The target is an ANTAR domain-containing protein from Streptomyces.

Target sequence: MSPADREEHLIAALLELADPAGGREAAGPVERLAAYCRRLPGVQAGGVLLADGRKPRVVAAGRDDAAEGLERVQVELDEGPCRDACRTGVGLTDVPLCHPDARARWPHFTARALEKGYSAATALPVRYRDRRLGAVNLFHQHGALTRREVAVGQALADAVGIGLAYRQDLHGLRDRTGQLQTALISRVLIEQAKGVLAERLGRTPDEAFVLMRRYARAHQTKLTEVARRIITGPAESGPFARAGRG

Starting nanobody, numbered sequentially along the chain: QVQLVETGGGLVQAGGSLRLSCAASGRTSSPSAMAWFRQAPGTEREFVALILRDGSTNYADSVKGRFVISRDNDKNMAYLQMNSLKSEDTAIYYCGADFFRLTELSSREEAYSYWGQGTQVTVSS

The predicted pose of the binder on its target:
């Protein structure tokens, strides 16, 4: 794939992340953005962890089984630079994996990363404002990444964070709006039916409501459905049909 | 094993000054970042000030202009000069440190891997 093709795919992934019509999860575009990061000069491997409110999960680890194993270690053992960057919202750059502090802090992660031939890791949080949504991990040799590659990597991680947060908020608002609309419609139907039934039976609306509730319970029917039938049905064939109107 | 020890706490009258010290031991290299946090009874630990190996600093708004953080990289020491102390500065002050290069200044306690036991600062009116 040519450099121009890679940029074109990056732009397409960013646009897909920004599209509000997409689903809550964005595994496809996140994988493509991770693929772009893995091709930055000096980067040998990398992946993405997402931690969107439950349990961290590996989203994009590439086709290299070694990189996937390292991301899985961080999830399974709750240990590693990516896990830490996600929790803190602050990145770690060019962490020397053979350093005694790295071995003490992440004993299982560092052992496995060194075994696979990496001498350094860079972990860049996926975040938006105070929300911690994951992290990008880049494996490389110590000193192999410049400030430019780190800045590009962080910008892409930030774009993922903005896109995921935006998608989550829009889906949450859609769910909330639907719930509120349903609740409002239900209340309106019940109040209208109380009025209709009260007039039909010569009772107060409170008495009509008690009758509606009893009917709903006795017939194991939703109160809103009883209300709908009262409003839309003929007086002689619906619930509480007038008997012996003389 | 990295150890952080805070000293310099005590009782002081409002308007007075104290200087806190934090000694980091167990490594030959200086920490990449050192910070002070504080915790008053019934509250969460809050950021006070940080300093990076290169001398870059950041302060909480509540202490800006009154507190000065400094460090001695050769001795692995951090200092917090606290001036014009107020009763609301009463807290246990904790020193935190981290040895890995951060991508940015961080006021978040989770960014620091090592912590001291804390030193009590009490400001009387």
């Amino acid at each position: 794939m040519s450099p121009a093709d890679r940029e074109e795919h990056l732009i397409a992934a960013l646009l897909e992340l920004a599209d509000p019509a997409g689903g809550r999860e964005a595994a496809g575009p996140v994988e493509r953005l991770a693929a772009y990061c893995r091709r930055l000069p000096g980067v040998q491997a990398g992946g993405v962890l997402l931690a969107d409110g439950r349990k961290p999960r590996v989203v994009a680890a590439g086709r290299d089984d070694a990189a996937e194993g390292l991301e899985r270690v961080q999830v399974e053992l709750d240990e590693g630079p990516c896990r830490d960057a996600c929790r803190t919202g602050v990145g770690l750059t060019d962490v020397p994996l053979c350093h005694p502090d790295a071995r003490a802090r992440w004993p299982h992660f560092t052992a496995r990363a060194l075994e696979k031939g990496y001498s350094a890791a860079t972990a860049l949080p996926v975040r938006y404002r105070d929300r911690r949504l994951g992290a990008v991990n880049l494996f490389h040799q110590h000193g192999a990444l410049t400030r430019r590659e780190v800045a590009v990597g962080q910008a892409l991680a930030d774009a993922v964070g903005i896109g995921l947060a935006y998608r989550q908020d829009l889906h949450g608002l859609r769910d909330r709006t639907g719930q509120l609309q349903t609740a409002l419609i239900s209340r309106v139907l019940i109040e209208q039916a109380k009025g209709v039934l009260a007039e039909r039976l010569g009772r107060t609306p409170d008495e009509a409501f008690v009758l509606m509730r009893r009917y709903a319970r006795a017939h194991q029917t939703k109160l809103t459905e009883v209300a709908r039938r009262i409003i839309t049905g003929p007086a002689e064939s619906g619930p509480f049909a007038r008997a012996g109107r003389g | 094993q990295v150890q952080l020890v805070e000293t310099g706490g005590g009782l002081v009258q409002a308007g007075g000054s104290l200087r806190l010290s934090c000694a980091a031991s167990g490594r030959t290299s200086s920490p990449s970042a050192m910070a002070w946090f504080r915790q008053a009874p019934g509250t969460e630990r809050e950021f006070v000030a940080l300093i990076l190996r290169d001398g870059s600093t950041n302060y909480a708004d509540s202490v800006k202009g009154r507190f000065v953080i400094s460090r001695d990289n050769d001795k692995n020491m951090a200092y917090l000069q606290m001036n014009s102390l107020k009763s609301e500065d009463t807290a246990i002050y904790y020193c935190g440190a981290d040895f890995f290069r951060l991508t940015e200044l961080s006021s978040r306690e989770e960014a620091y891997s090592y912590w001291g036991q804390g030193t009590q600062v009490t400001v009387s009116s």

All structures and changes in binding described here are computed predictions, not measurements.

## Mutant 1: Y114K

Y114, in the nanobody's CDR3, only grazes target D101. The replacement Y114K is predicted to leave binding about the same. The lysine finds no stable partner, while binder R27 loses its contacts with target D101 and binder S113 its hydrogen bond to target R105. The contacts do not explain why these losses cost so little. The starting design is retained.

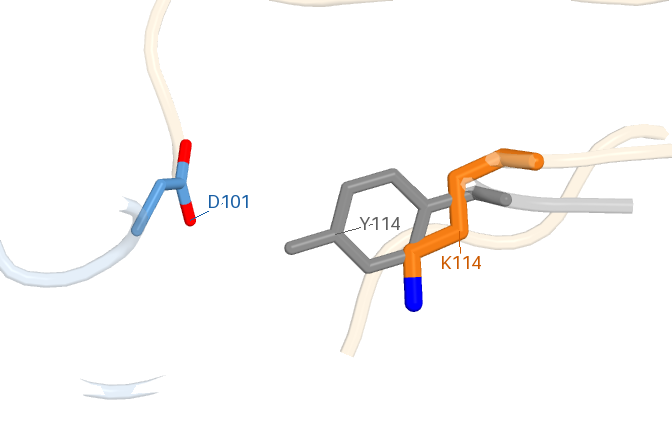
Y114K beside target D101, with the old side chain in gray, the new one in orange and the target in blue. These views use one predicted model apiece and draw its polar contacts as dashes; the text counts only contacts that most of the models share.

## Mutant 2: E104D and R108Q

In CDR3, E104 forms a salt bridge with target R127, and R108 hydrogen-bonds to the backbone of target T88 while lying near the target's like-charged R132. Together, E104D and R108Q are expected to reduce affinity. The mutant cannot be placed reliably on the target and is dropped. The shorter side chains may not reach the old partners, though either replacement could be responsible.

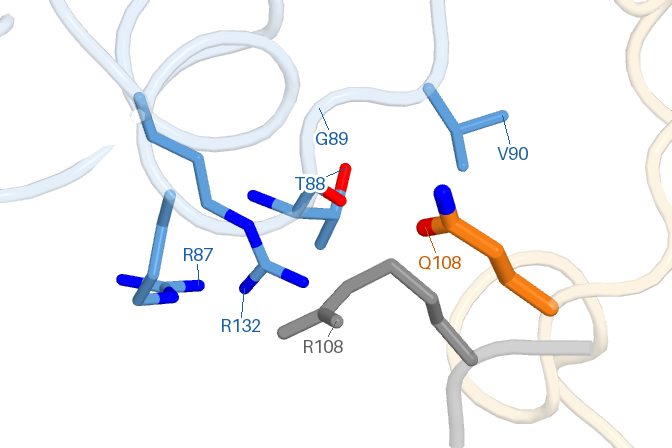
R108Q with target T88, V90 and R132.

## Mutant 3: T103D

T103 in CDR3 rests against target G91 and hydrogen-bonds to its backbone through both main chain and side chain. T103D is predicted to impair binding and is set aside. No dependable complex emerges, but aspartate lacks threonine's hydroxyl donor and probably fits poorly so close to the target backbone.

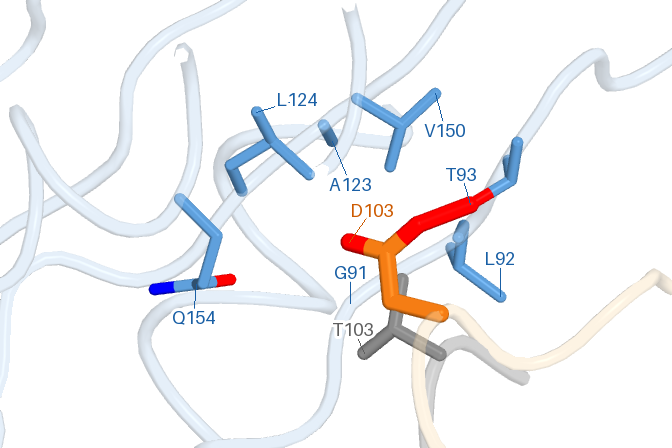
T103D with target G91, L92, T93 and L124.

## Mutant 4: T103E

T103E puts a longer acidic side chain in place of the same threonine that bonds to target G91. Affinity is expected to fall, and the binding geometry is uncertain. Extra reach apparently cannot make up for the missing hydroxyl, so the starting nanobody remains the best design so far.

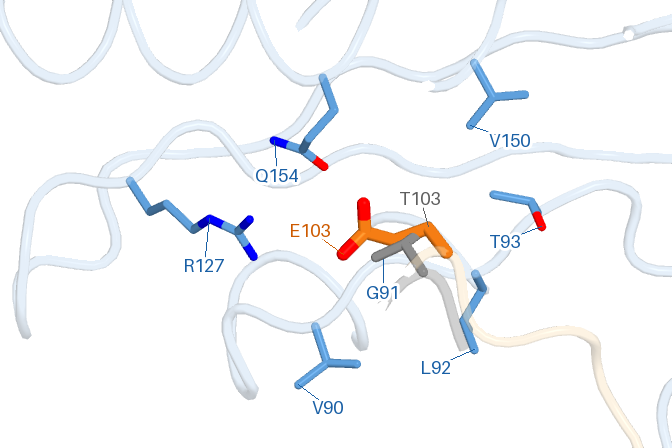
T103E with target G91, T93, R127 and Q154.

## Mutant 5: F100L

F100 in CDR3 nestles among target V95, P96, D101, A102, R105 and W106. F100L is predicted to improve binding. Leucine keeps the contacts with V95, D101, R105 and W106, gives up P96 and A102, and reaches target H99. Elsewhere, binder T103 gains contact with target T93, while binder R27 stops lying against D101 but keeps its salt bridge. A smaller, branched hydrophobic group may let the loop settle more comfortably. F100L is carried forward.

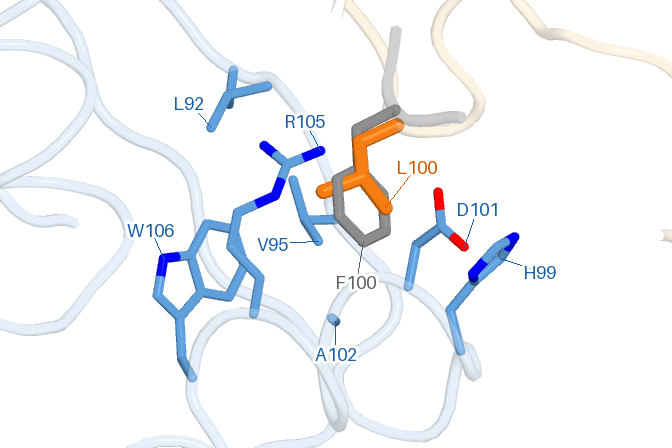
F100L with target V95, H99, D101, R105 and W106.

## Mutant 6: R101Y and E110Y

Binder R101 shares a backbone hydrogen bond with target T93 and a salt bridge with target D94, while binder E110 leans on target T88. Combining R101Y and E110Y in CDR3 is expected to reduce affinity sharply, and neither is kept. With no trustworthy structure, the cause is open: losing the charge pair and crowding in two rings are both plausible.

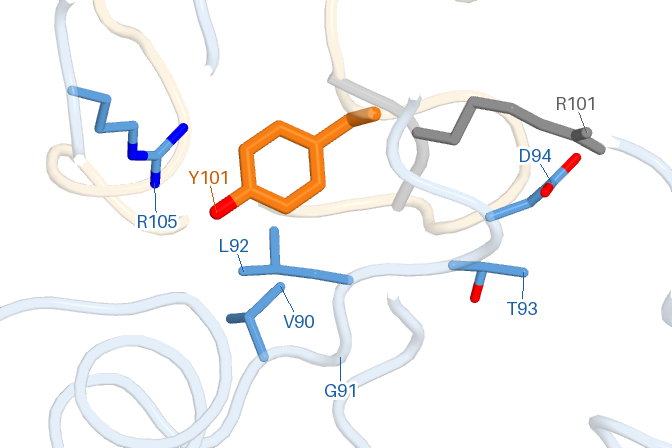
R101Y with target V90, L92, T93 and D94.

## Mutant 7: L102Y and E104M

This mutant applies L102Y to the CDR3 leucine touching target V90, and E104M to the glutamate paired with target R127. The pair is predicted to impair binding severely and is discarded. Its position on the target is unresolved. Methionine cannot form the salt bridge, and tyrosine may be too bulky beside V90, but their effects cannot be separated.

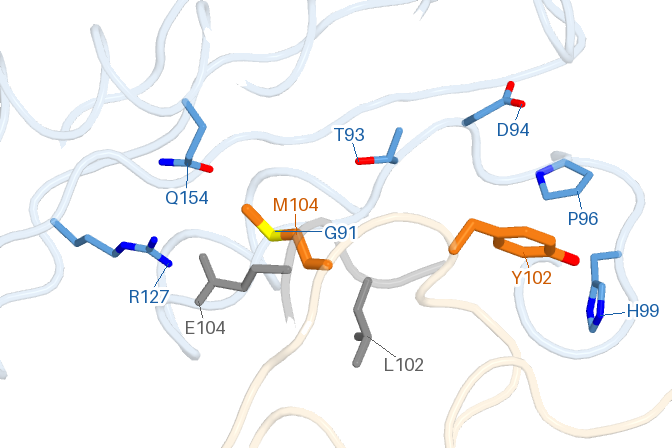
L102Y and E104M laid onto the earlier design's pose, with target G91, T93, D94 and R127.

## Mutant 8: R27Y and S29N

In CDR1, R27 makes a salt bridge with target D101, and S29 just brushes target H99. With R27Y and S29N, expected affinity is reduced. Y27 hardly reaches D101, and N29 stays marginal at H99, although binder L100 picks up target A102. The lost salt bridge is the likeliest cause, but R27Y is not tested alone. Both replacements are dropped.

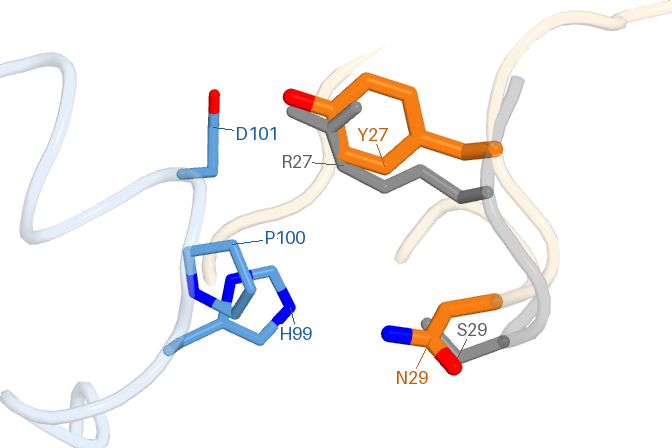
R27Y and S29N with target H99, P100 and D101.

## Mutant 9: T103Y

In the best design so far, binder T103 hydrogen-bonds to target G91 and lies along G91, L92 and T93. Introducing T103Y is predicted to impair binding. The nanobody shifts, with tyrosine against target T93 and R147 instead of G91. Binder L100 and R101 gain some contacts, but R101 loses its backbone bond to T93, and binder E104 its salt bridge to target R127. The ring seems too large to preserve the loop's alignment, and threonine stays.

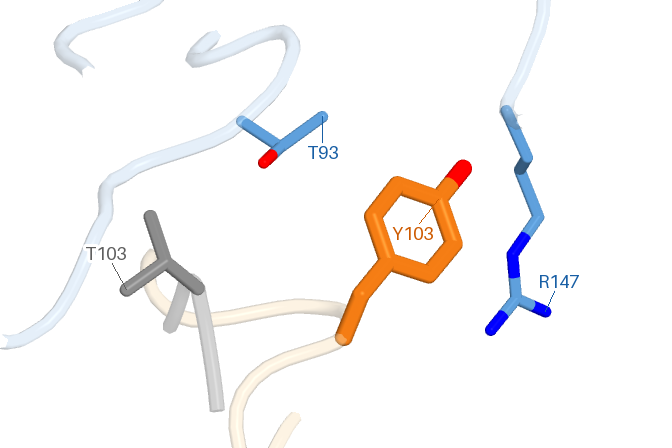
T103Y with target T93 and R147, the old binder laid onto the new pose.

## Mutant 10: T103D with L100 in place

T103D again replaces the threonine bonded to target G91, now in the design carrying F100L. Here it is expected to reduce affinity greatly, and it is rejected. No reliable arrangement is found. As with glutamate and tyrosine, the result suggests that this site needs a small, neutral side chain able to donate a hydrogen bond.

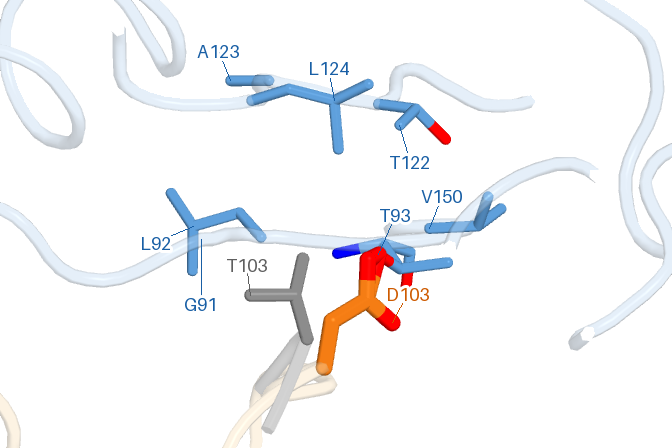
T103D with target G91, L92, T93 and A123.

## Mutant 11: R108H and Y114R

Binder R108 hydrogen-bonds to the backbone of target T88. Binder Y114, peripheral at the start, now rests on target D101 and hydrogen-bonds to it. R108H with Y114R is predicted to impair binding strongly, so neither is adopted. The new contacts are uncertain. Histidine may fall short of T88, and the tyrosine may matter more than it did when Y114K was tried.

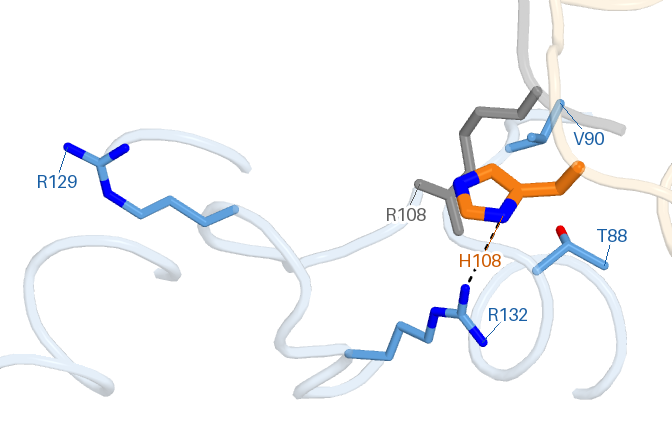
R108H with target T88, V90, R129 and R132.

## Mutant 12: F99Y and S113G

In CDR3, F99 sits against target D101, and S113 hydrogen-bonds to target R105. Reduced affinity is expected from F99Y plus S113G. Y99 still meets D101, but glycine has no lasting contact. Binder T103 also loses its main-chain bond to target G91 and its contacts with L92 and T93. Glycine may loosen the loop, though tyrosine could contribute too. The best design so far is unchanged.

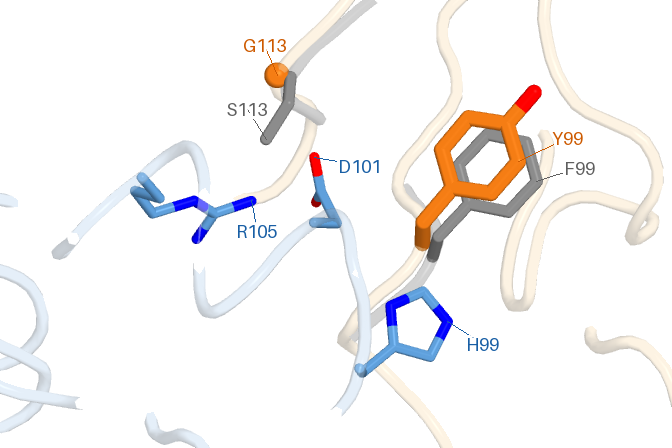
F99Y and S113G with target H99, D101 and R105.

## Mutant 13: L105K and A111V

L105 in CDR3 has no persistent target contact, and A111 only skims target V90. L105K and A111V together are predicted to improve binding. K105 also lacks a steady partner, whereas V111 fits against target T88 and V90; binder T103 loses touch with target T93. Valine plausibly fills spare room, although lysine may help indirectly. Both join F100L.

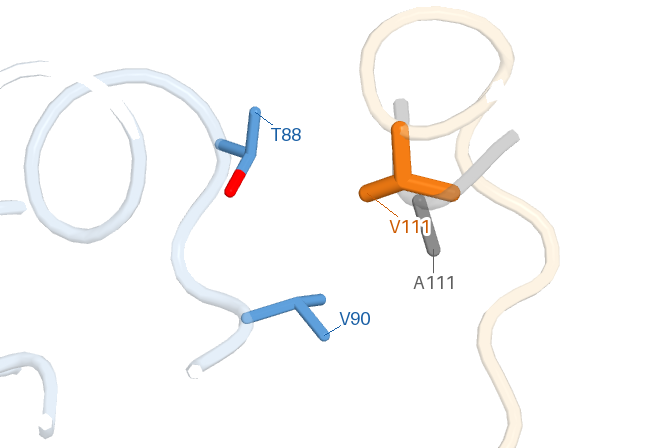
A111V with target T88 and V90.

## Mutant 14: D98Q

D98 in CDR3 forms a salt bridge with target R105. D98Q is expected to enhance affinity and is kept. Glutamine hydrogen-bonds to R105, and binder T103 regains contact with target T93. A neutral amide may be cheaper to remove from water than a carboxylate, and its extra length may suit the geometry.

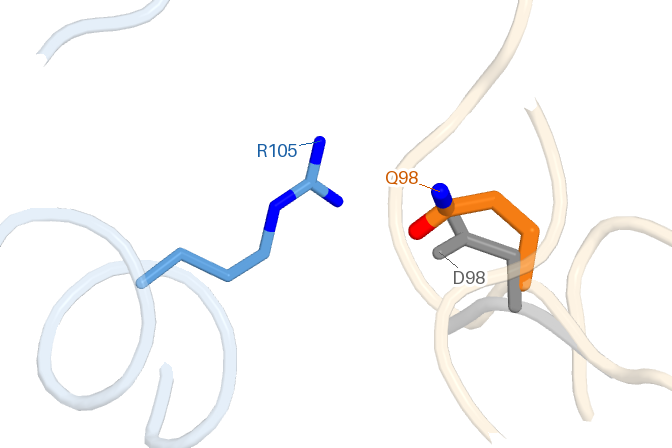
D98Q with target R105.

## What the target wants

The best design overall carries D98Q, F100L, L105K and A111V, and is predicted to bind far better than the starting nanobody.

Final sequence: QVQLVETGGGLVQAGGSLRLSCAASGRTSSPSAMAWFRQAPGTEREFVALILRDGSTNYADSVKGRFVISRDNDKNMAYLQMNSLKSEDTAIYYCGAQFLRLTEKSSREEVYSYWGQGTQVTVSS

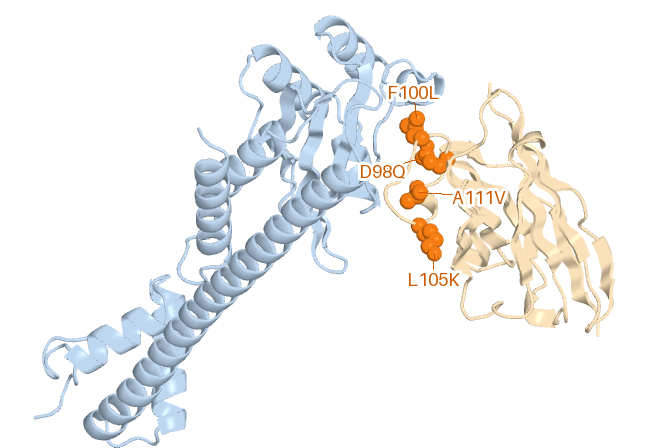
The final complex, with the target in pale blue, the binder in pale orange and side chains that differ from the start as orange spheres.

The predictions favor a CDR3 whose backbone pairs with the target's, binder R101 with T93 and binder T103 with G91. Threonine is preferred at 103 over both acids and tyrosine. They also favor moderately sized hydrophobic groups: leucine over phenylalanine at 100, against target V95 and W106, and probably valine at 111, which joins binder L102 on target V90.

Around this core, the favored design meets target D101 with R27, F99 and Y114, and target R105 with the neutral, polar Q98 and S113. Binder E104 supplies a negative charge for target R127, and binder R108 a long hydrogen-bond donor for the backbone of target T88. Apart from Q98, support for these outer residues comes from contacts and paired replacements, so it is less certain. Overall, the predictions argue against charge or bulk at 103 and, more tentatively, against new aromatic rings at 101 and 102 or shorter side chains at 104, 108 and 113.